# Fitting a minibinder to a Lactobacillus ImmA/IrrE metallo-endopeptidase

A glutamine, able both to donate and to accept hydrogen bonds, sits among aromatic and aliphatic side chains on our target, an ImmA/IrrE family metallo-endopeptidase from Lactobacillus. A 72-residue minibinder lays two helices across this site.

Target sequence: MITSIEDMSLETRRNYDQLMRYIMNYAMFDCHIGVEFTNKLPSYAPSVSYNRPGKLIIMNSKWPQPTQMPFLLAHEIHHVFHEEKSYFNLNNKTKNSGEAQANTFAIKLLQRYYIEN

Starting binder: MKLSKKEEKIKRVLYDLIISLGESAIRAKKEGADKKYIDPLELIADDLLEELKNYDPKVAEELRKIVDKIFN

Co-folded model of the target and the binder:
């Protein structure tokens, strides 16, 4: 399994970079959500998000599995766009929460990228 | 049923994501992370596994066993 960008073939790395750009452009231009990166989050926290004064997602630049970043960003876009605080955040095995909807959204956006490109 | 080239790429991405999430969970447990940081990873892996069934149910069944062992 690929666990860092440096371990990828050039083609695979370019595909991940293109996918990440696609998701970031969707966030910024279609959803009006800012996307930034920080090196100040703990290794187990993939992102932090804000709705005020504007919508912002800050991704963890030190996230140890960089190949997950496009999916994780897409997941957070759903939460931020819908201003969700996970009021009905379900335990691990339930799929009827805002988390399940965020996952469905992220999967569909990822699929859309590969179908269109 | 035979997948198109684009569908094979999606299948591969789903598979790699599920494996990567499992590794993230193992690392988070090793680092003593609170369960609240691990549980969303399992939920994501479960949802990805359901979608993977649409591309390759045999691979999804095999990968489900691995995910269940990781997350208990």
């Amino acid at each position: 399994m690929i666990t860092s960008i440096e371990d990828m073939s050039l083609e695979t790395r370019r595909n991940y970079d293109q996918l990440m750009r696609y998701i970031m452009n969707y966030a910024m231009f279609d959803c009006h959500i800012g996307v930034e990166f920080t090196n100040k989050l703990p290794s187990y926290a993939p992102s932090v998000s804000y709705n005020r004064p504007g919508k912002l997602i800050i991704m963890n630049s030190k996230w140890p599995q960089p190949t997950q970043m496009p999916f994780l960003l897409a997941h957070e876009i759903h939460h931020v766009f819908h201003e969700e605080k996970s009021y009905f955040n379900l335990n691990n095995k339930t799929k009827n929460s805002g988390e399940a909807q965020a996952n469905t959204f992220a999967i569909k956006l990822l699929q859309r990228y590969y179908i269109e490109n | 049923m035979k997948l198109s080239k684009k569908e094979e790429k999606i299948k591969r991405v789903l598979y790699d994501l599920i494996i990567s999430l499992g590794e993230s969970a193992i690392r988070a447990k090793k680092e003593g992370a609170d369960k609240k940081y691990i549980d969303p990873l399992e939920l994501i892996a479960d949802d990805l596994l359901e979608e993977l069934k649409n591309y390759d149910p045999k691979v999804a069944e095999e990968l489900r066993k691995i995910v269940d062992k990781i997350f208990n």

The binder's first helix passes that glutamine, target Q68, while its second covers target F71, N103 and I107. Each step makes several swaps in the template, meaning the best design so far. All structures and outcomes here come from computational predictions assessed at the interface, not from measurements.

## V13I/I19K/S20D/S24T

Problem: Should V13I/I19K/S20D/S24T be considered a predicted downgrade from the template?

Solution: Yes, a large one, so the template stays. In the first helix, V13 rests against target L110 and Y114, S20 and S24 hydrogen-bond to target Q68, and I19 has no steady partner. The variant cannot be placed reliably. Charge and branching beside the glutamine may be responsible, but no swap is tested alone.

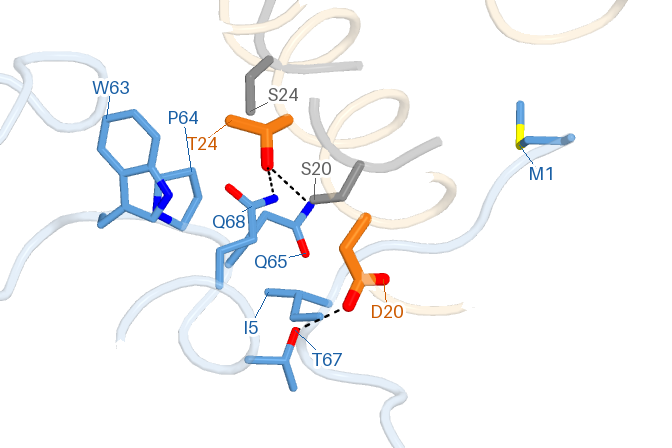
Close-up of S20D/S24T, with old side chains gray, new ones orange and target residues, including Q65 and Q68, blue. Throughout, dashed lines are the polar contacts of just the one model drawn; the description keeps to bonds found in a majority of the models.

## I10S/V13F/L43S/L48I

Problem: Would I10S/V13F/L43S/L48I make predicted binding worse or better?

Solution: Much worse. F13 reaches further than valine, adding target Y16 and L19, but S10 loses target Q111. On the second helix, I48 loses target F71, and position 43 remains marginal. The thinner packing plausibly outweighs what the new ring offers.

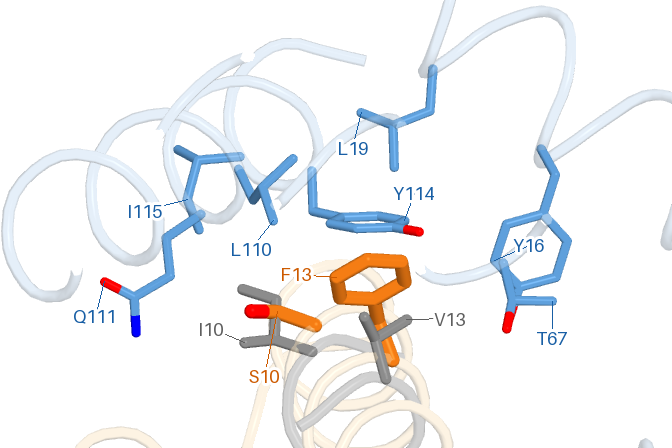
V13F/I10S beside target Y16, L110, Q111 and Y114.

## K9G/E23I/D47H/E51F

Problem: Pick the word for the expected binding of K9G/E23I/D47H/E51F: stronger or weaker?

Solution: Weaker, by far. Glycine gives up most of K9's packing against target Y114, while I23 meets target T3. H47 keeps the hydrogen bond to target N103, but F51 cannot make glutamate's bond to target Q111. The binder shifts, and its L48 leaves target F71. Glycine may also loosen the first helix.

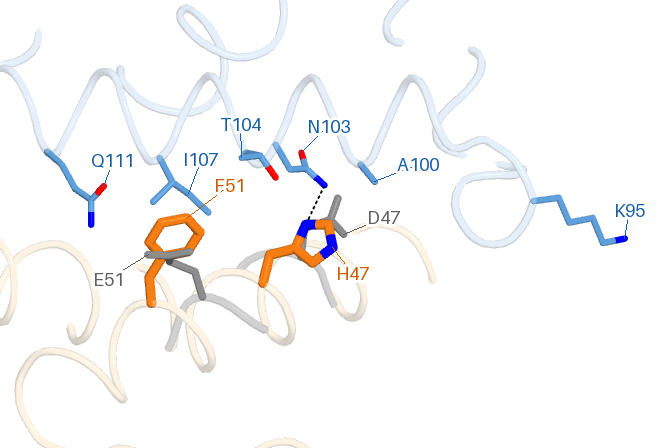
D47H/E51F with target N103, I107 and Q111.

## S20D/E23Q/S24T/E51I

Problem: Is S20D/E23Q/S24T/E51I a downgrade in the predictions?

Solution: Yes, a steep one. D20 and T24 still hydrogen-bond to target Q68, and Q23 touches target M1, but the binder sits differently. I51 only grazes the surface, and target Q111 loses its bonds to binder positions 51 and 55. New packing elsewhere apparently fails to compensate.

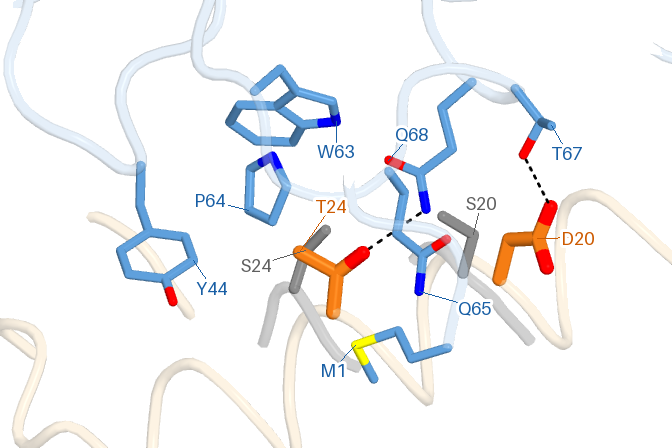
S20D/S24T among target Y44, T67 and Q68.

## I19Y/E42T

Problem: Hypothetically, would I19Y/E42T worsen or improve modelled binding?

Solution: Neither, and the template stays. Y19 finds target T3, while neutral T42 gives up the second helix's salt bridge to target K93. Some packing against target Q68 and P64 also goes. Either the changes cancel or these contacts matter little.

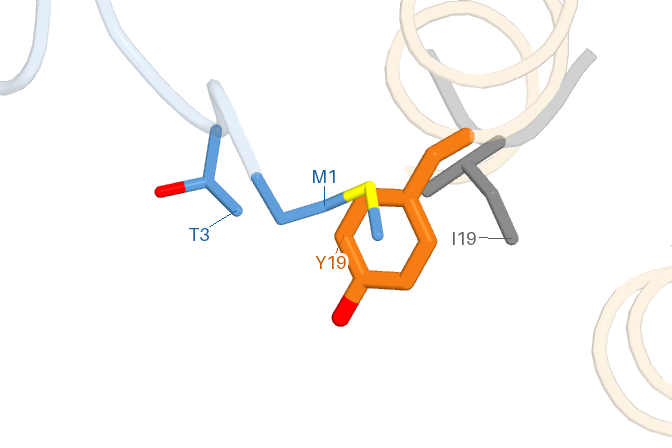
I19Y near target M1 and T3.

## E31M/Y37F/D39E/Y55D

Problem: Is E31M/Y37F/D39E/Y55D expected to bind more strongly or more weakly?

Solution: Far more weakly. F37 preserves aromatic packing against target Y44, and position 39 still has no steady partner. However, M31 drops the hydrogen bond to target S43, short D55 no longer reaches target Q111, and E51 loses that partner too as the binder shifts. These polar links may help hold it in register.

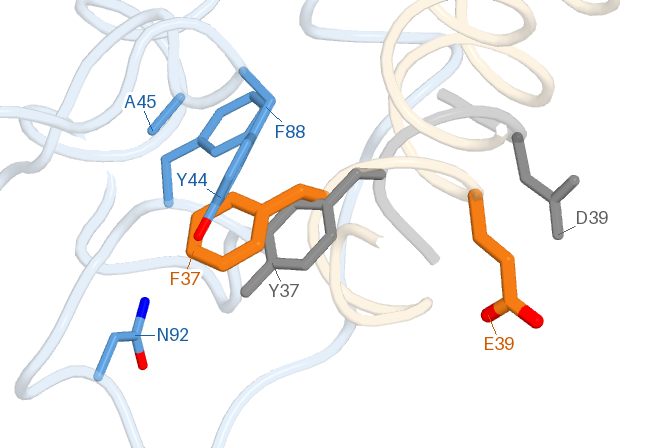
Y37F/D39E with target Y44, A45 and F88.

## V13I/L17V/R27K/E42Y

Problem: Does V13I/L17V/R27K/E42Y count as a computed downgrade?

Solution: Yes, a severe one. In the template, L17 lies against target Q68 and F71, V13 against target L110 and Y114, and R27 against target P64, while E42 pairs with target K93. The variant has no dependable placement. Valine, shorter and less suited to helices than leucine, may underfill position 17.

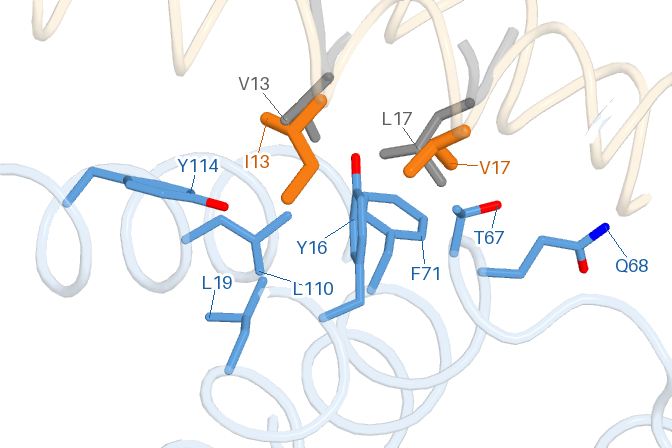
V13I/L17V facing target Q68, F71, L110 and Y114.

## E23D/E31L

Problem: Would E23D/E31L leave predicted binding better or worse?

Solution: Neither, so neither swap is kept. D23 gains a hydrogen bond to target Q65, L31 trades the bond to target S43 for packing against target Y44, and binder R27 leaves target P64. This end of the first helix seems to accept polar or nonpolar contacts.

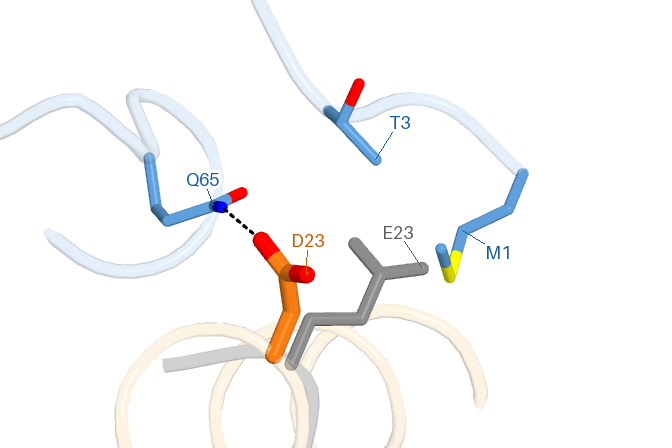
E23D beside target M1, T3 and Q65.

## S20A/L21A

Problem: Stronger or weaker: which describes the modelled binding of S20A/L21A?

Solution: Stronger, and this becomes the template. A20 surrenders serine's hydrogen bonds to target Q68 but nestles against target Q65 and Q68. A21 only brushes target Q68, and binder E23 now leans on target Q65. Small, helix-favoring side chains may let the first helix settle here, though the credit belongs to the pair.

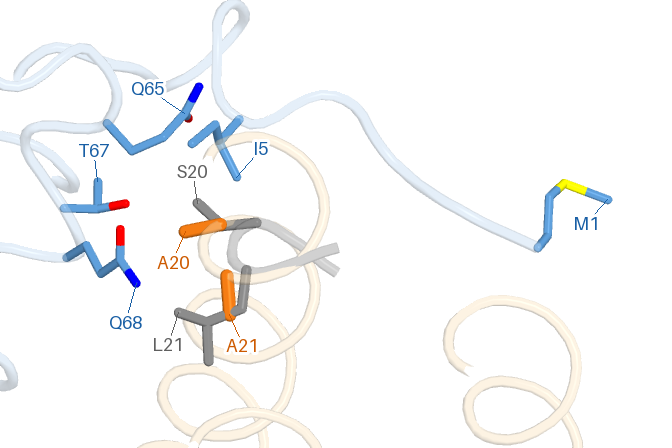
S20A/L21A with target Q65, T67 and Q68.

## K35D/K36V/L43F/I44F

Problem: Should we expect K35D/K36V/L43F/I44F to be a downgrade from the new template?

Solution: Yes, a large one. Along the template's second helix, K36 touches target F88, L43 target E99, and I44 target F71. D35 could relieve the repulsion between K35 and target K93, yet no trustworthy complex emerges. The adjacent phenylalanines may be too bulky.

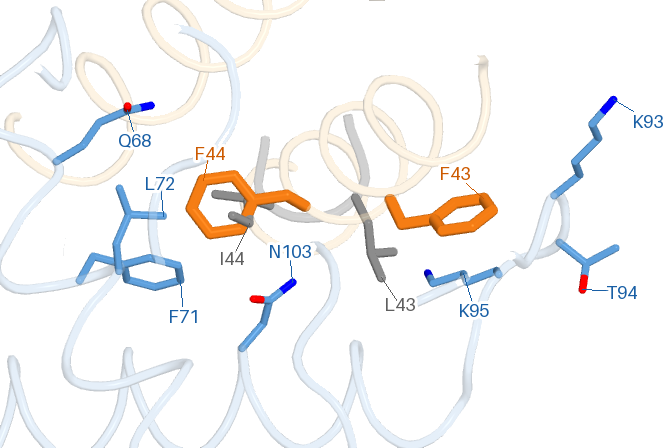
I44F/L43F near target F71, L72 and N103.

## P40K/I44S

Problem: Would P40K/I44S help or hurt computed binding?

Solution: It hurts greatly. The swaps replace P40, against target F88, and I44, against target F71, leaving the binder's position uncertain. Small, polar serine is probably a poor cover for a phenyl ring, although this step cannot separate the swaps.

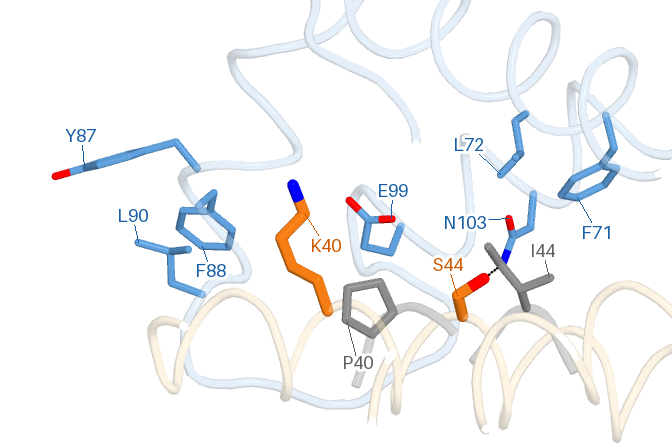
I44S/P40K with target F71, F88 and E99.

## A20D/A21L/K36E/P40M

Problem: Is the predicted binding of A20D/A21L/K36E/P40M stronger or weaker?

Solution: Much weaker. The alanines by target Q68 grow, K36 and P40 next to target F88 are replaced, and no reliable arrangement is found. Aspartate at 20 again accompanies a large loss, suggesting that a charge fits badly in such close quarters.

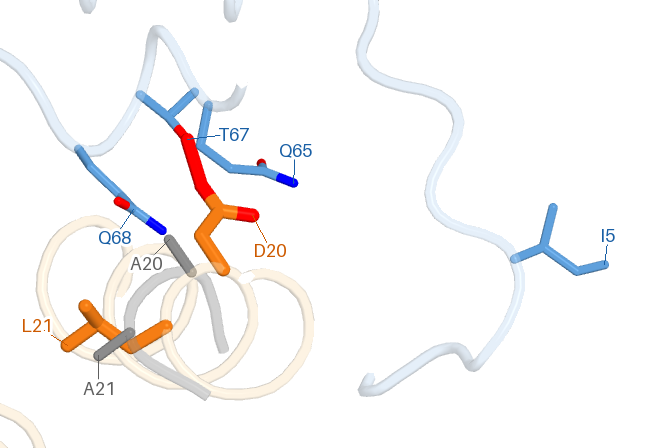
A20D/A21L beside target Q65, T67 and Q68.

## I10A/I44H

Problem: Do the predictions make I10A/I44H a downgrade?

Solution: Yes, a major one. The template's I10 lies against target Q111 and Y114, and its I44 against target F71. The variant cannot be docked with confidence. Shortening one isoleucine and making the other polar likely erodes hydrophobic packing on both helices.

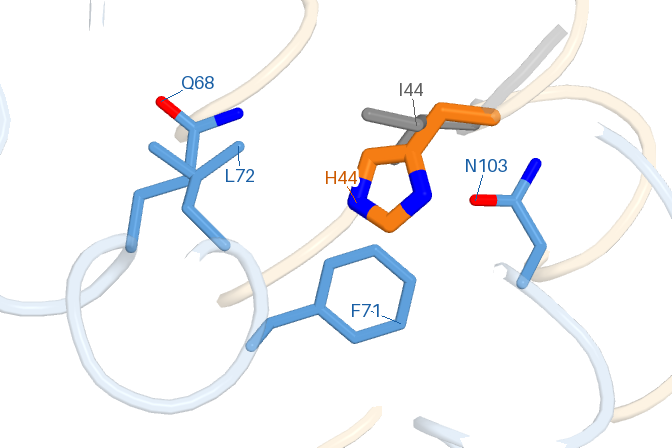
I44H, with the variant overlaid on the template's pose, near target Q68, F71 and L72.

## M1N/E23K/R27H/P40K

Problem: Would M1N/E23K/R27H/P40K make modelled binding worse or better?

Solution: Better, and all four swaps enter the template. H27 keeps target P64 and adds a hydrogen bond to target S43. K23 stays against target Q65, while N1 has no steady partner. K40 meets target E99 instead of F88, where its positive charge may suit the acid. Binder D16, E31 and L43 also gain packing. No single swap can claim the gain, but P40K's presence here points toward I44S as the trouble in their earlier pairing.

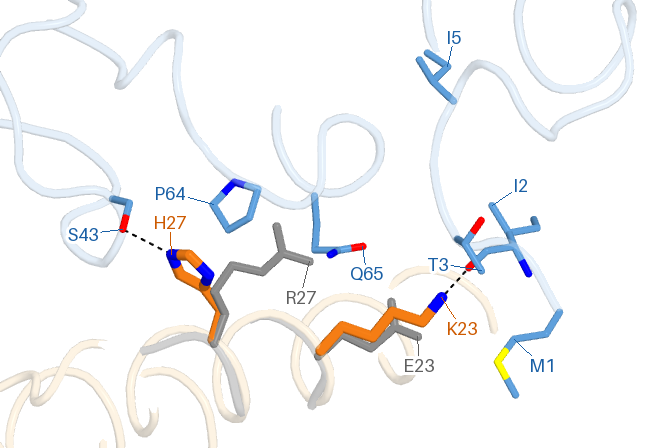
R27H/E23K with target S43, P64 and Q65.

## A20L/K23Y

Problem: Choose a word for the expected binding of A20L/K23Y: stronger or weaker?

Solution: Weaker, by a wide margin. A20 and K23 both lie against target Q65, with A20 also against target Q68. With leucine and tyrosine there, the binder finds no convincing seat, perhaps because this tight spot cannot take the bulk.

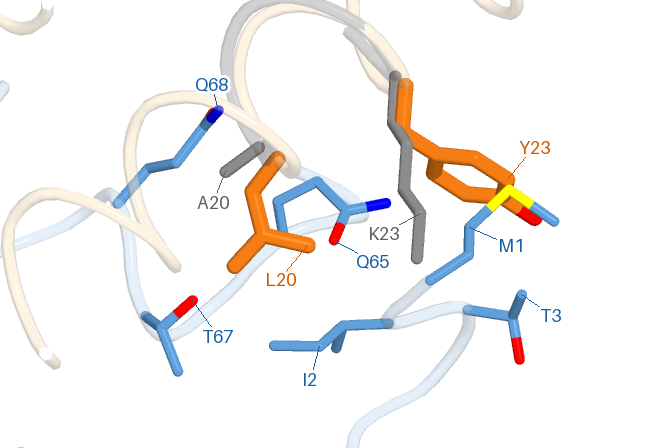
A20L/K23Y near target T3, Q65 and Q68.

## K9R/A20S/A21S/E51S

Problem: Is K9R/A20S/A21S/E51S a predicted downgrade?

Solution: No, essentially a lateral move, and the template stays. R9 keeps target Y114, S20 retains alanine's packing and hydrogen-bonds to target T67, and S21 skims target Q68. S51 still touches target I107 without bonding to target Q111, so that bond looks dispensable. At 20 and 21, smallness may matter more than polarity.

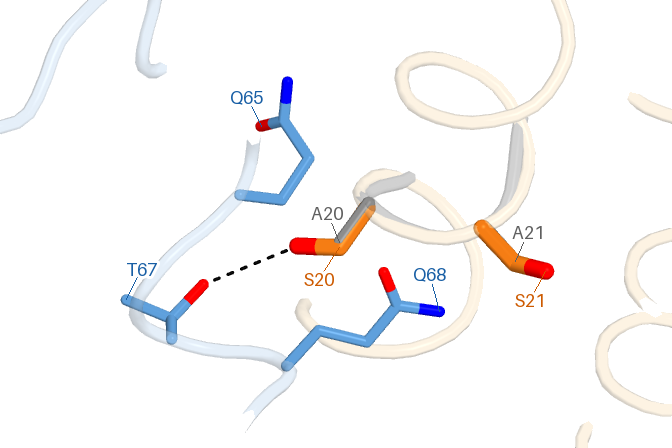
A20S/A21S facing target Q65, T67 and Q68.

## L17H/S24F/H27Y/K40N

Problem: Would L17H/S24F/H27Y/K40N improve or worsen computed binding?

Solution: It worsens sharply. The variant's placement is unresolved, so only the old contacts guide us. H17 puts polarity where leucine meets target F71, and F24 puts a large ring where serine fits against target W63 and bonds to target Q68. Y27 and N40 may also disturb contacts with target S43 and E99.

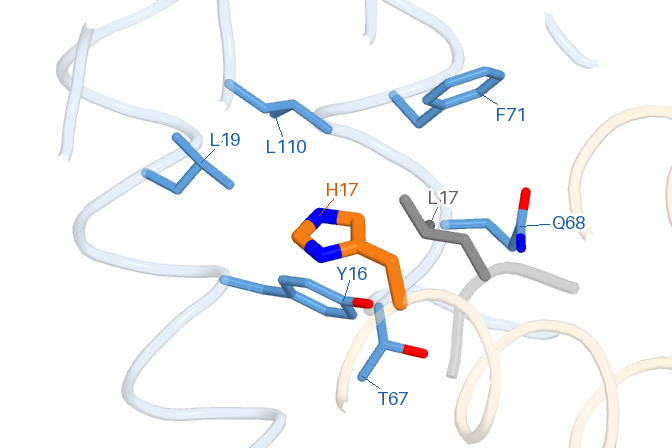
L17H among target Y16, Q68, F71 and L110.

## D16E/Y37Q/D47Y/L48R

Problem: Should D16E/Y37Q/D47Y/L48R be read as a modelled downgrade?

Solution: Yes, a large one. In the template, D16 and D47 hydrogen-bond to target Y16 and N103 respectively, Y37 covers target Y44 and A45, and L48 meets target F71 and I107. No credible complex is predicted. Arginine's charge in that last, oily patch is one plausible cause.

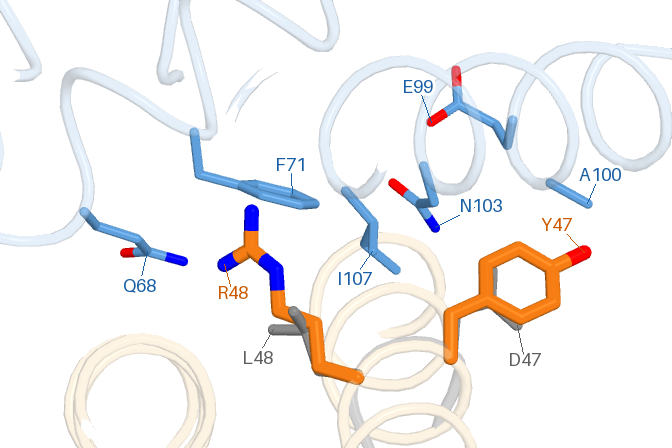
D47Y/L48R, with the variant overlaid on the template's pose, near target F71, N103 and I107.

## What this target wants

The best design combines S20A/L21A with M1N/E23K/R27H/P40K. Its interface is confidently modelled, and it is predicted to bind far better than the start.

Final binder: NKLSKKEEKIKRVLYDLIIAAGKSAIHAKKEGADKKYIDKLELIADDLLEELKNYDPKVAEELRKIVDKIFN

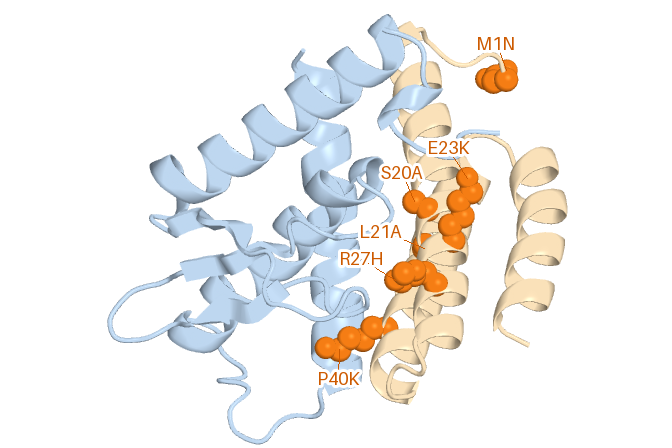
The final complex, with the target pale blue, the binder pale orange and side chains that differ from the start as orange spheres.

The predictions favor an aliphatic face: binder I10 and V13 against target Y114, and L17, I44 and L48 around target F71. Beside target Q68, they favor alanine or serine at 20 and 21, and serine at 24. Around this core, the preferred design rests Y37 on target Y44 and K40 on target E99, while D16, H27, D47 and Y55 hydrogen-bond to target Y16, S43, N103 and Q111 respectively.

The predictions disfavor designs with aspartate or leucine at 20, larger residues at 24, or shortened or polar replacements in the aliphatic face. Binder positions 19, 23, 31 and 42 appear more forgiving. Because every step combines swaps, these preferences for individual positions remain inferences.